Engineer: The target is a DUF1801 domain-containing protein from Opitutae.

Target sequence: MPKSATPPTVAEFLASLPADRRATITAVHQAIKKTVPKQKPFVAAGMGLGLIGYGKYRYKSASGREGEWFLIGLAAGKAYYSLHICSGGSEGYSVEKNAKKLGKVKCGRSCINFKKLEDLNLDVAMSLVKQAEKDGGINAVT

Starting binder: EEEEEEEESEEILRRIFGKSDDFILFVRIVEVFISENFFDDKDLTEEEIRKLIEKFIKNTFGGYSKEDRKPIFRFIYRAVKEYYKED

Backbone model:
């Protein structure tokens, strides 16, 4: 176990980023906060991840495994930023279904990868964030 | 061929995870893992990539049998390779 067990605050995490990456992540972070203000942001360090999570919840899979996850994740990679939409939903992967509307981005099934803030259609991304709050987490037990 | 192989792997994984929602959760966890560990950095050897995936599976899916971990590993490894191809 590491001796320094205190995770960084979101403010500390943002301050640790290079200035250009900080500006982009801060802008998206602020948009998420405005869109889902009830979902307290946190740094997801407990899973070895360096990203901002929103909407932390506990899950229990059909096999009985339990853990913590989040509805929304925001990461600053080396070459890309990633916005993760990790909610449930009756029709599966909202990011994948809306990929053509999200701008000049590369989408996985649940992640939106973009190089510059202007490449992301932020309004569409925030509509998916809002829907994720309404849908809730997959296999949530809380 | 790639699409056919992916559909077969998904069918096997859906059998392992049971309900469709559990498979969706699995995919989302894998995508976060990949974005945090393998995003455009190509300094890793094949052995280092394998060890990262094995550690992740042990920490996240350690309750699954060795038989079930094999298709889980293969799915993640394929996703890692495709992630690097998108550049």

Analyst: Every structure and binding verdict here comes from prediction, with nothing measured.

Engineer: Would Val27Pro with Tyr83Ile tighten or loosen the binder's grip?

Analyst: Loosen it, by prediction. The binder's Val27, in helix 2, rests against the target's Arg109, while Tyr83, in helix 4, only grazes the target's Asn113. The candidate has no reliable bound arrangement. Proline lacks the backbone NH a helix needs, so it is the likelier cause, though the mutations aren't separated.

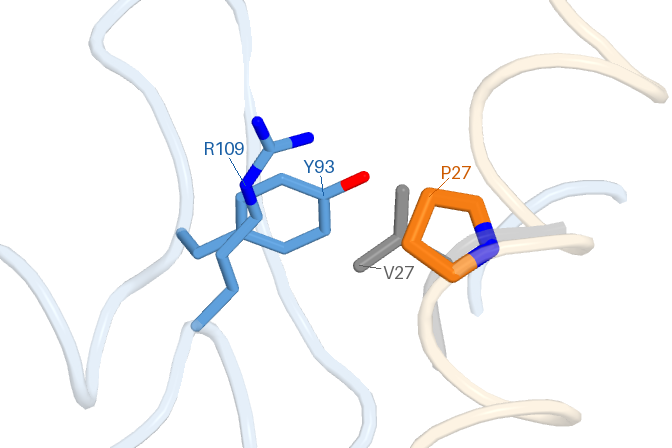
Val27Pro near the target's Tyr93 and Arg109, with the old side chain gray, the new one orange and target residues blue. Throughout, dashed lines are the polar contacts of just the one model drawn; the description keeps to bonds found in a majority of the models.

Engineer: What is the expected effect of Glu6Gln with Glu10Lys?

Analyst: Diminished binding is expected. Both glutamates sit in the binder's helix 1 and form salt bridges with the target's Arg109. Glutamine is neutral and lysine could repel the arginine, which may be why this candidate finds no convincing placement.

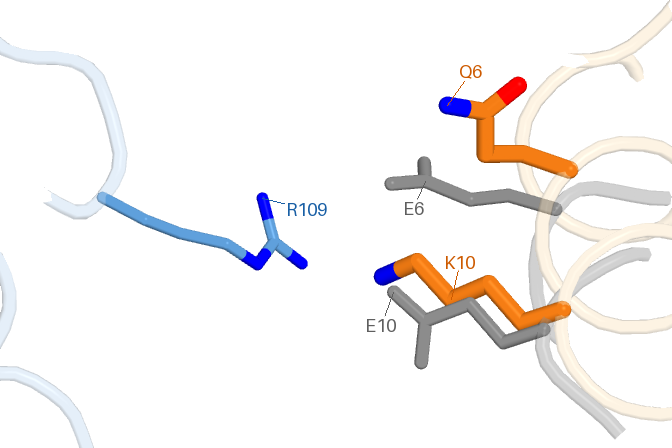
Glu6Gln and Glu10Lys beside the target's Arg109.

Engineer: Does Asp22Glu with Leu25Glu hold the target more firmly than the working design, still our starting sequence?

Analyst: No, less firmly in the prediction. In helix 2, Asp22 hydrogen-bonds to the target's Asn139 and Ala62 backbone, and Leu25 nestles against the target's Tyr59, Trp69 and Ile138. How the candidate docks is uncertain. A charge in that hydrophobic patch is probably costly, and the longer side chain at 22 may overshoot its partners.

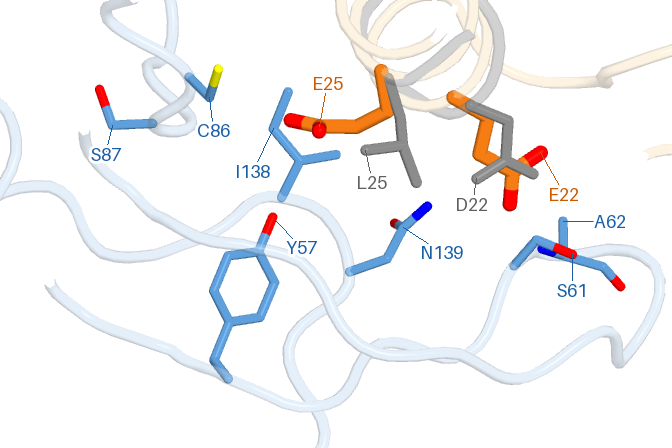
Asp22Glu and Leu25Glu overlaid on the earlier pose, near the target's Tyr57, Ala62, Ile138 and Asn139.

Engineer: If I drop the candidate with Glu10Arg, Phe17Tyr and Val27Ala, do I miss a better binder?

Analyst: No, predicted binding declines, and no dependable pose emerges. Arginine reverses the charge that pairs with the target's Arg109, and alanine trims the side chain lying against that same residue. Phe17, in helix 1, has no lasting target contact to lose. The changes around Arg109 are plausible causes, but none is isolated.

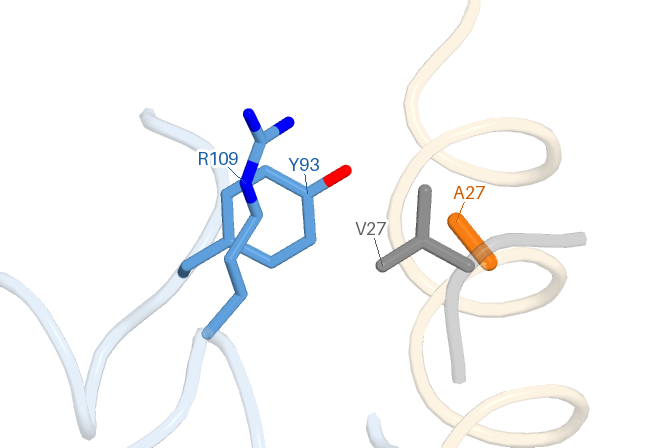
Val27Ala overlaid on the earlier pose, with the target's Tyr93 and Arg109.

Engineer: Tag the combination of Glu6Gly, Ile24Ala and Glu31His as better, worse or a tie.

Analyst: Worse, as modelled. In helix 2, Ile24 leans on the target's Tyr93 and Ile138, and Glu31 hydrogen-bonds to the target backbone at Arg109, Ser110 and Cys111. Alanine offers less surface, histidine is a poor stand-in for a carboxylate, and glycine cannot keep Glu6's salt bridge. Any of these could explain why the candidate's position is unresolved.

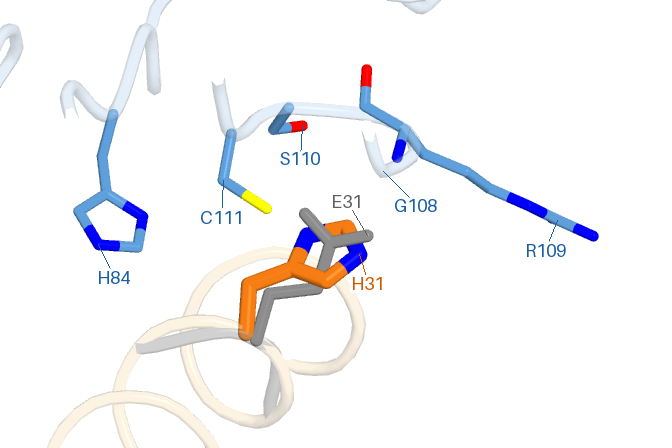
Glu31His overlaid on the earlier pose, beside the target's His84 and Gly108 through Cys111.

Engineer: Briefly: Ile24Met with Asn59Lys, and binding?

Analyst: They improve it in the prediction, and this becomes the working design. Met24 keeps isoleucine's contacts with the target's Tyr93 and Ile138 and also reaches Gly92, suggesting that a longer, flexible hydrophobic chain suits the spot. Position 59, in helix 3, has no consistent target contact before or after. However, the binder's Lys55 now touches the target's Met47, and Arg28 the target's Tyr93, so the credit stays with the pair.

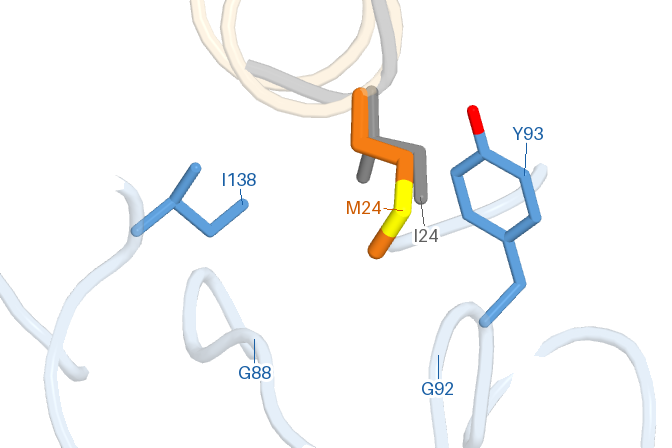
Ile24Met among the target's Gly88, Gly92, Tyr93 and Ile138.

Engineer: Would Asp21His with Leu25Ala tighten or loosen the grip?

Analyst: Loosen it greatly, the prediction says, leaving no trustworthy pose. Asp21, in helix 2, only brushes the target's Ile138 and Asn139. Leu25 covers the target's Tyr59, Trp69 and Ile138, a span too wide for alanine. Together with the Leu25Glu candidate, this suggests that 25 needs hydrophobic bulk, although neither mutation there comes alone.

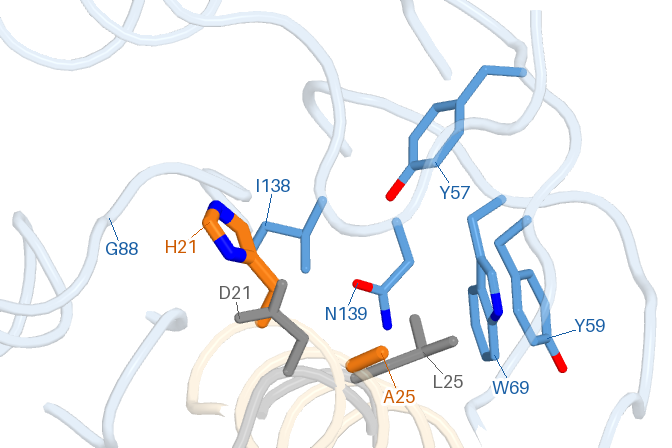
Asp21His and Leu25Ala near the target's Tyr59, Trp69, Ile138 and Asn139.

Engineer: What should I expect from Arg28Tyr with Asn37Gln?

Analyst: Expect diminished binding. Both are in helix 2. Arg28 hydrogen-bonds to the target backbone at Cys86, Ser87 and Gly92. The candidate docks differently, with Tyr28 against the target's Leu49, Leu51, Phe70 and His84 and hydrogen-bonded to Ser82. Gln37 loses asparagine's faint touch on the target's Met47 and Gly48. The rigid ring may not fit the original site, and a new set of contacts need not be a better one.

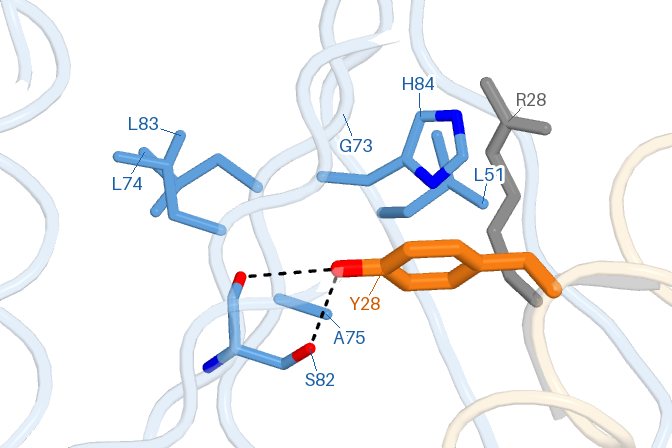
Arg28Tyr with the old binder overlaid on the new pose, near the target's Leu51, Ala75, Ser82 and His84.

Engineer: Does Phe39Lys with Asp40Asn hold the target more firmly than the working design?

Analyst: No, far less firmly by prediction, with no credible placement. Both lie in the loop after helix 2. Phe39 sits against the target's Tyr80 and Asn113 and makes a backbone hydrogen bond with Ala79, whereas Asp40 hardly meets the target's Lys78. Losing the ring probably matters, as may making the loop more positive next to a lysine.

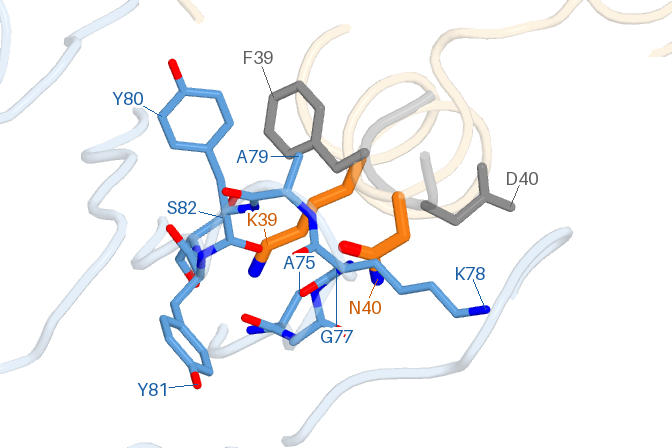
Phe39Lys and Asp40Asn overlaid on the earlier pose, along the target's Ala75 through Ser82.

Engineer: I'm tempted to drop Glu31Gln. Would I miss a better binder?

Analyst: No, drop it; computed binding falls sharply and the docking becomes uncertain. Glu31 hydrogen-bonds to the target's Ser110 side chain and the backbone from Arg109 to Cys111. Glutamine is almost the same size, but loses the charge and replaces an accepting oxygen with a donor. Since this mutation stands alone, it strongly suggests that the loop wants a carboxylate, which also fits the Glu31His candidate.

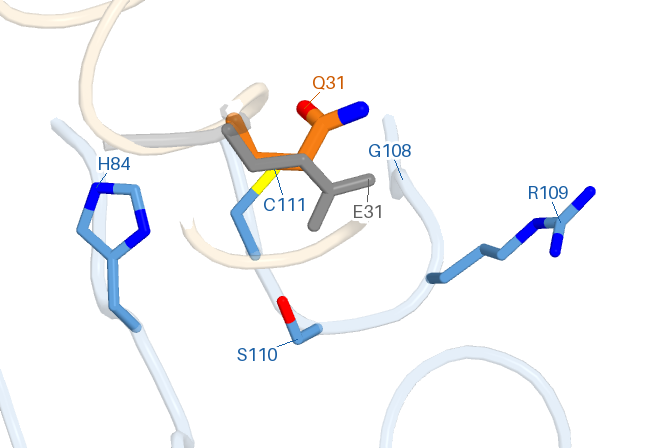
Glu31Gln overlaid on the earlier pose, with the target's His84 and Gly108 through Cys111.

Engineer: Arg28Pro, Ser35Asn and Asp40Asn together: better, worse or a tie?

Analyst: Worse, by prediction, and without a clear binding mode. Proline removes the side chain that bonds to the target backbone around Cys86, and it may kink helix 2. Further along that helix, asparagine replaces a serine hydrogen-bonded to the target's His84, while Asn40 removes a charge near the target's Lys78. Proline is the main suspect, but the effects can't be separated.

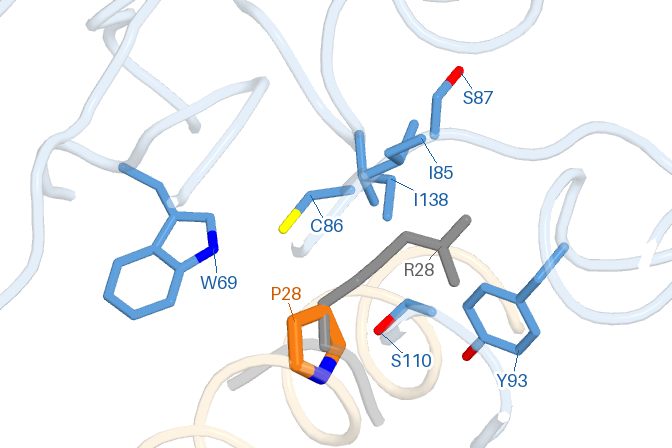
Arg28Pro near the target's Trp69, Cys86, Tyr93, Ser110 and Ile138.

Engineer: In short, what does Arg28Asn do to binding?

Analyst: It improves predicted binding and joins the working design. Asparagine gives up arginine's bonds to the target backbone and its contact with Tyr93 and Ile138. Instead it hydrogen-bonds to the target's Trp69 and Ser110 while staying against Cys86. A compact polar group seems to fit here, perhaps because it costs less to fix in place than a long, charged chain. The binder's Gly63 backbone also gains a bond to the target's Arg65.

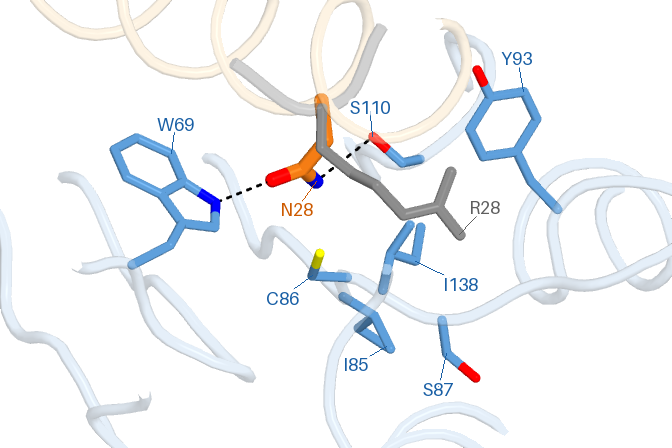
Arg28Asn amid the target's Trp69, Cys86, Tyr93, Ser110 and Ile138.

Engineer: Would Ile29Gln, Thr60Asn and Glu86Gln tighten or loosen the grip?

Analyst: Tighten it, as modelled, so all are carried forward. In helix 2, Gln29 retains isoleucine's contact with the target's Trp69 and adds hydrogen bonds to the target's Tyr59 and Arg65. Asn60, in helix 3, just reaches Arg65, where threonine had no stable contact. In helix 4, Gln86 gives up a salt bridge to the target's Lys106 and a hydrogen bond to Tyr80. Gln29's new bonds may outweigh those losses, though no candidate isolates it.

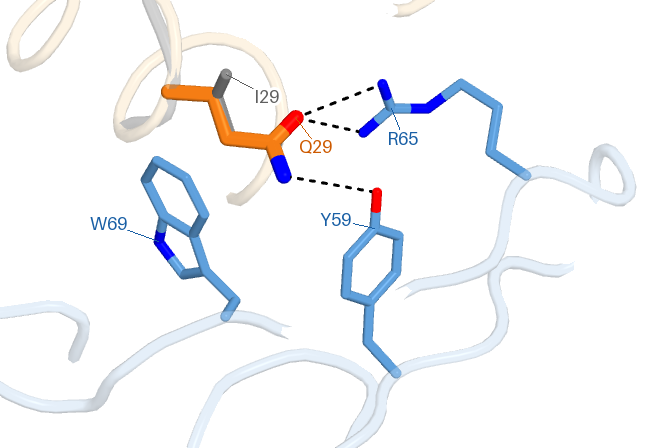
Ile29Gln with the target's Tyr59, Arg65 and Trp69.

Engineer: What effect is expected from Glu36Val with Asp87Gln?

Analyst: Enhanced binding is expected, and both enter the working design. Val36, in helix 2, keeps glutamate's backbone bond with the target's Leu49 and its contact with Gly48 and Leu51. It loses Gly46 and a bond to the Gly50 backbone, but meets Met47. Gln87, at the binder's C-terminus, skims the target's Ala79 as well as Tyr80. Removing a charge from the nonpolar patch at 36 may help, yet the binder's Phe33, Lys55 and Phe56 all lose Met47, so contacts only partly explain the gain.

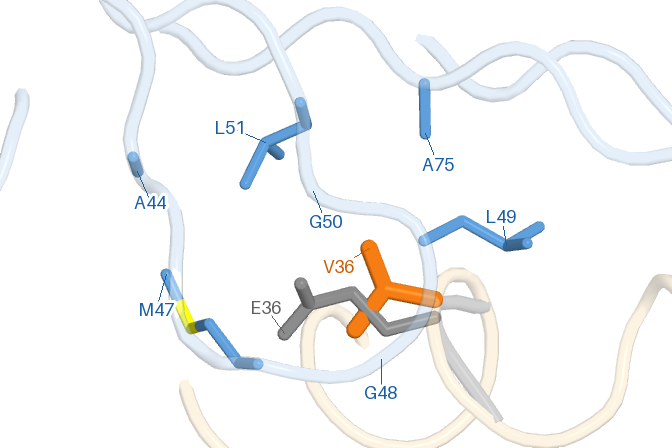
Glu36Val beside the target's Met47 through Leu51.

Engineer: Does Ser35Asn alone leave the target more firmly bound?

Analyst: No, less firmly in the prediction. Asparagine keeps serine's hydrogen bond to the target's His84 and adds bonds to Tyr80 and Ser82, and the binder's Phe39 gains contact with the target's Ala75 through Gly77. But Glu31 loses its bond to the target's Cys111 backbone, Val36 leaves Gly48, and Met24 leaves Gly89. The larger side chain may nudge helix 2 away from more valuable contacts.

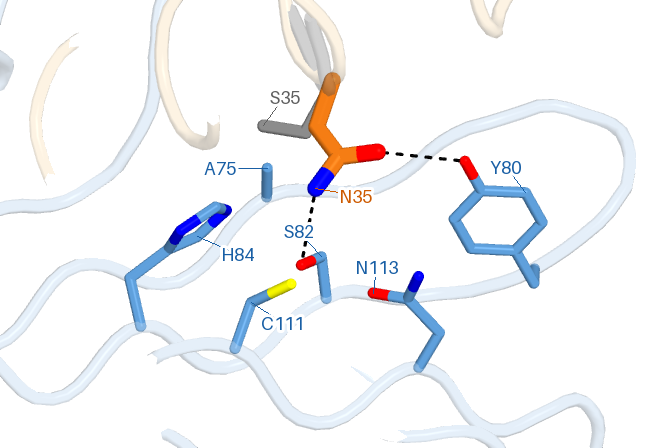
Ser35Asn near the target's Tyr80, Ser82, His84 and Cys111.

Engineer: Would dropping Ser35Asn with Gly63Asp cost me a better binder?

Analyst: No, predicted binding declines against the working design. Position 63, in a binder loop, has no persistent target contact as either residue. Asn35 again bonds to the target's Tyr80, Ser82 and His84, while Glu31 and Val36 suffer the same losses as before. Phe39 also loses its backbone bond with the target's Lys78. The repeated pattern points to Asn35.

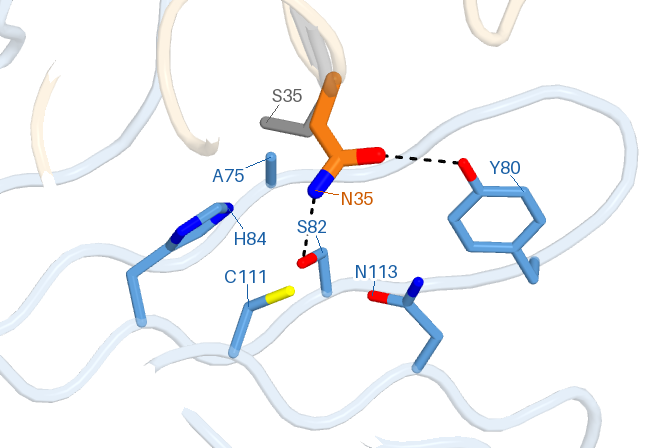
Ser35Asn in this double mutant, with the target's Tyr80, Ser82, His84 and Cys111.

Engineer: Which design is best overall?

Analyst: The one carrying Ile24Met, Arg28Asn, Ile29Gln, Glu36Val, Asn59Lys, Thr60Asn, Glu86Gln and Asp87Gln. It is predicted to bind far better than the start, with a confidently modelled interface.

Final sequence: EEEEEEEESEEILRRIFGKSDDFMLFVNQVEVFISVNFFDDKDLTEEEIRKLIEKFIKKNFGGYSKEDRKPIFRFIYRAVKEYYKQQ

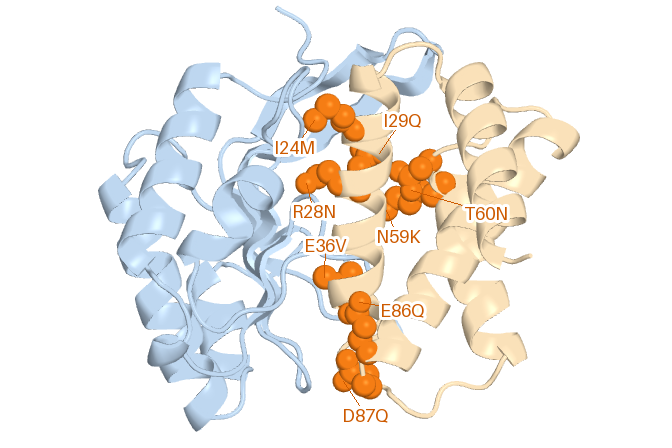
The final complex, with the target pale blue, the binder pale orange and side chains that differ from the start as orange spheres.

Engineer: What does this target want from a binder?

Analyst: The predictions favor an interface carried by helix 2 and the loop after it. The clearest preferences, from single mutations, are a carboxylate at 31 for the target's Arg109 to Cys111 loop, a compact asparagine at 28 for Trp69 and Ser110, and a small serine at 35 for His84.

Combined mutations suggest hydrophobic side chains at the binder's 24, 25 and 36, an aromatic ring at 39 against the target's Tyr80, and glutamine at 29 reaching the target's Arg65. Asp22 and Val32 also remain in contact with the target in the best design.

The predictions argue against proline in helix 2, positive charge facing the target's Arg109, a small or charged residue at 25, and neutralizing Glu31. They also discourage adding hydrogen bonds with a side chain that unsettles its neighbours, as Asn35 appears to do.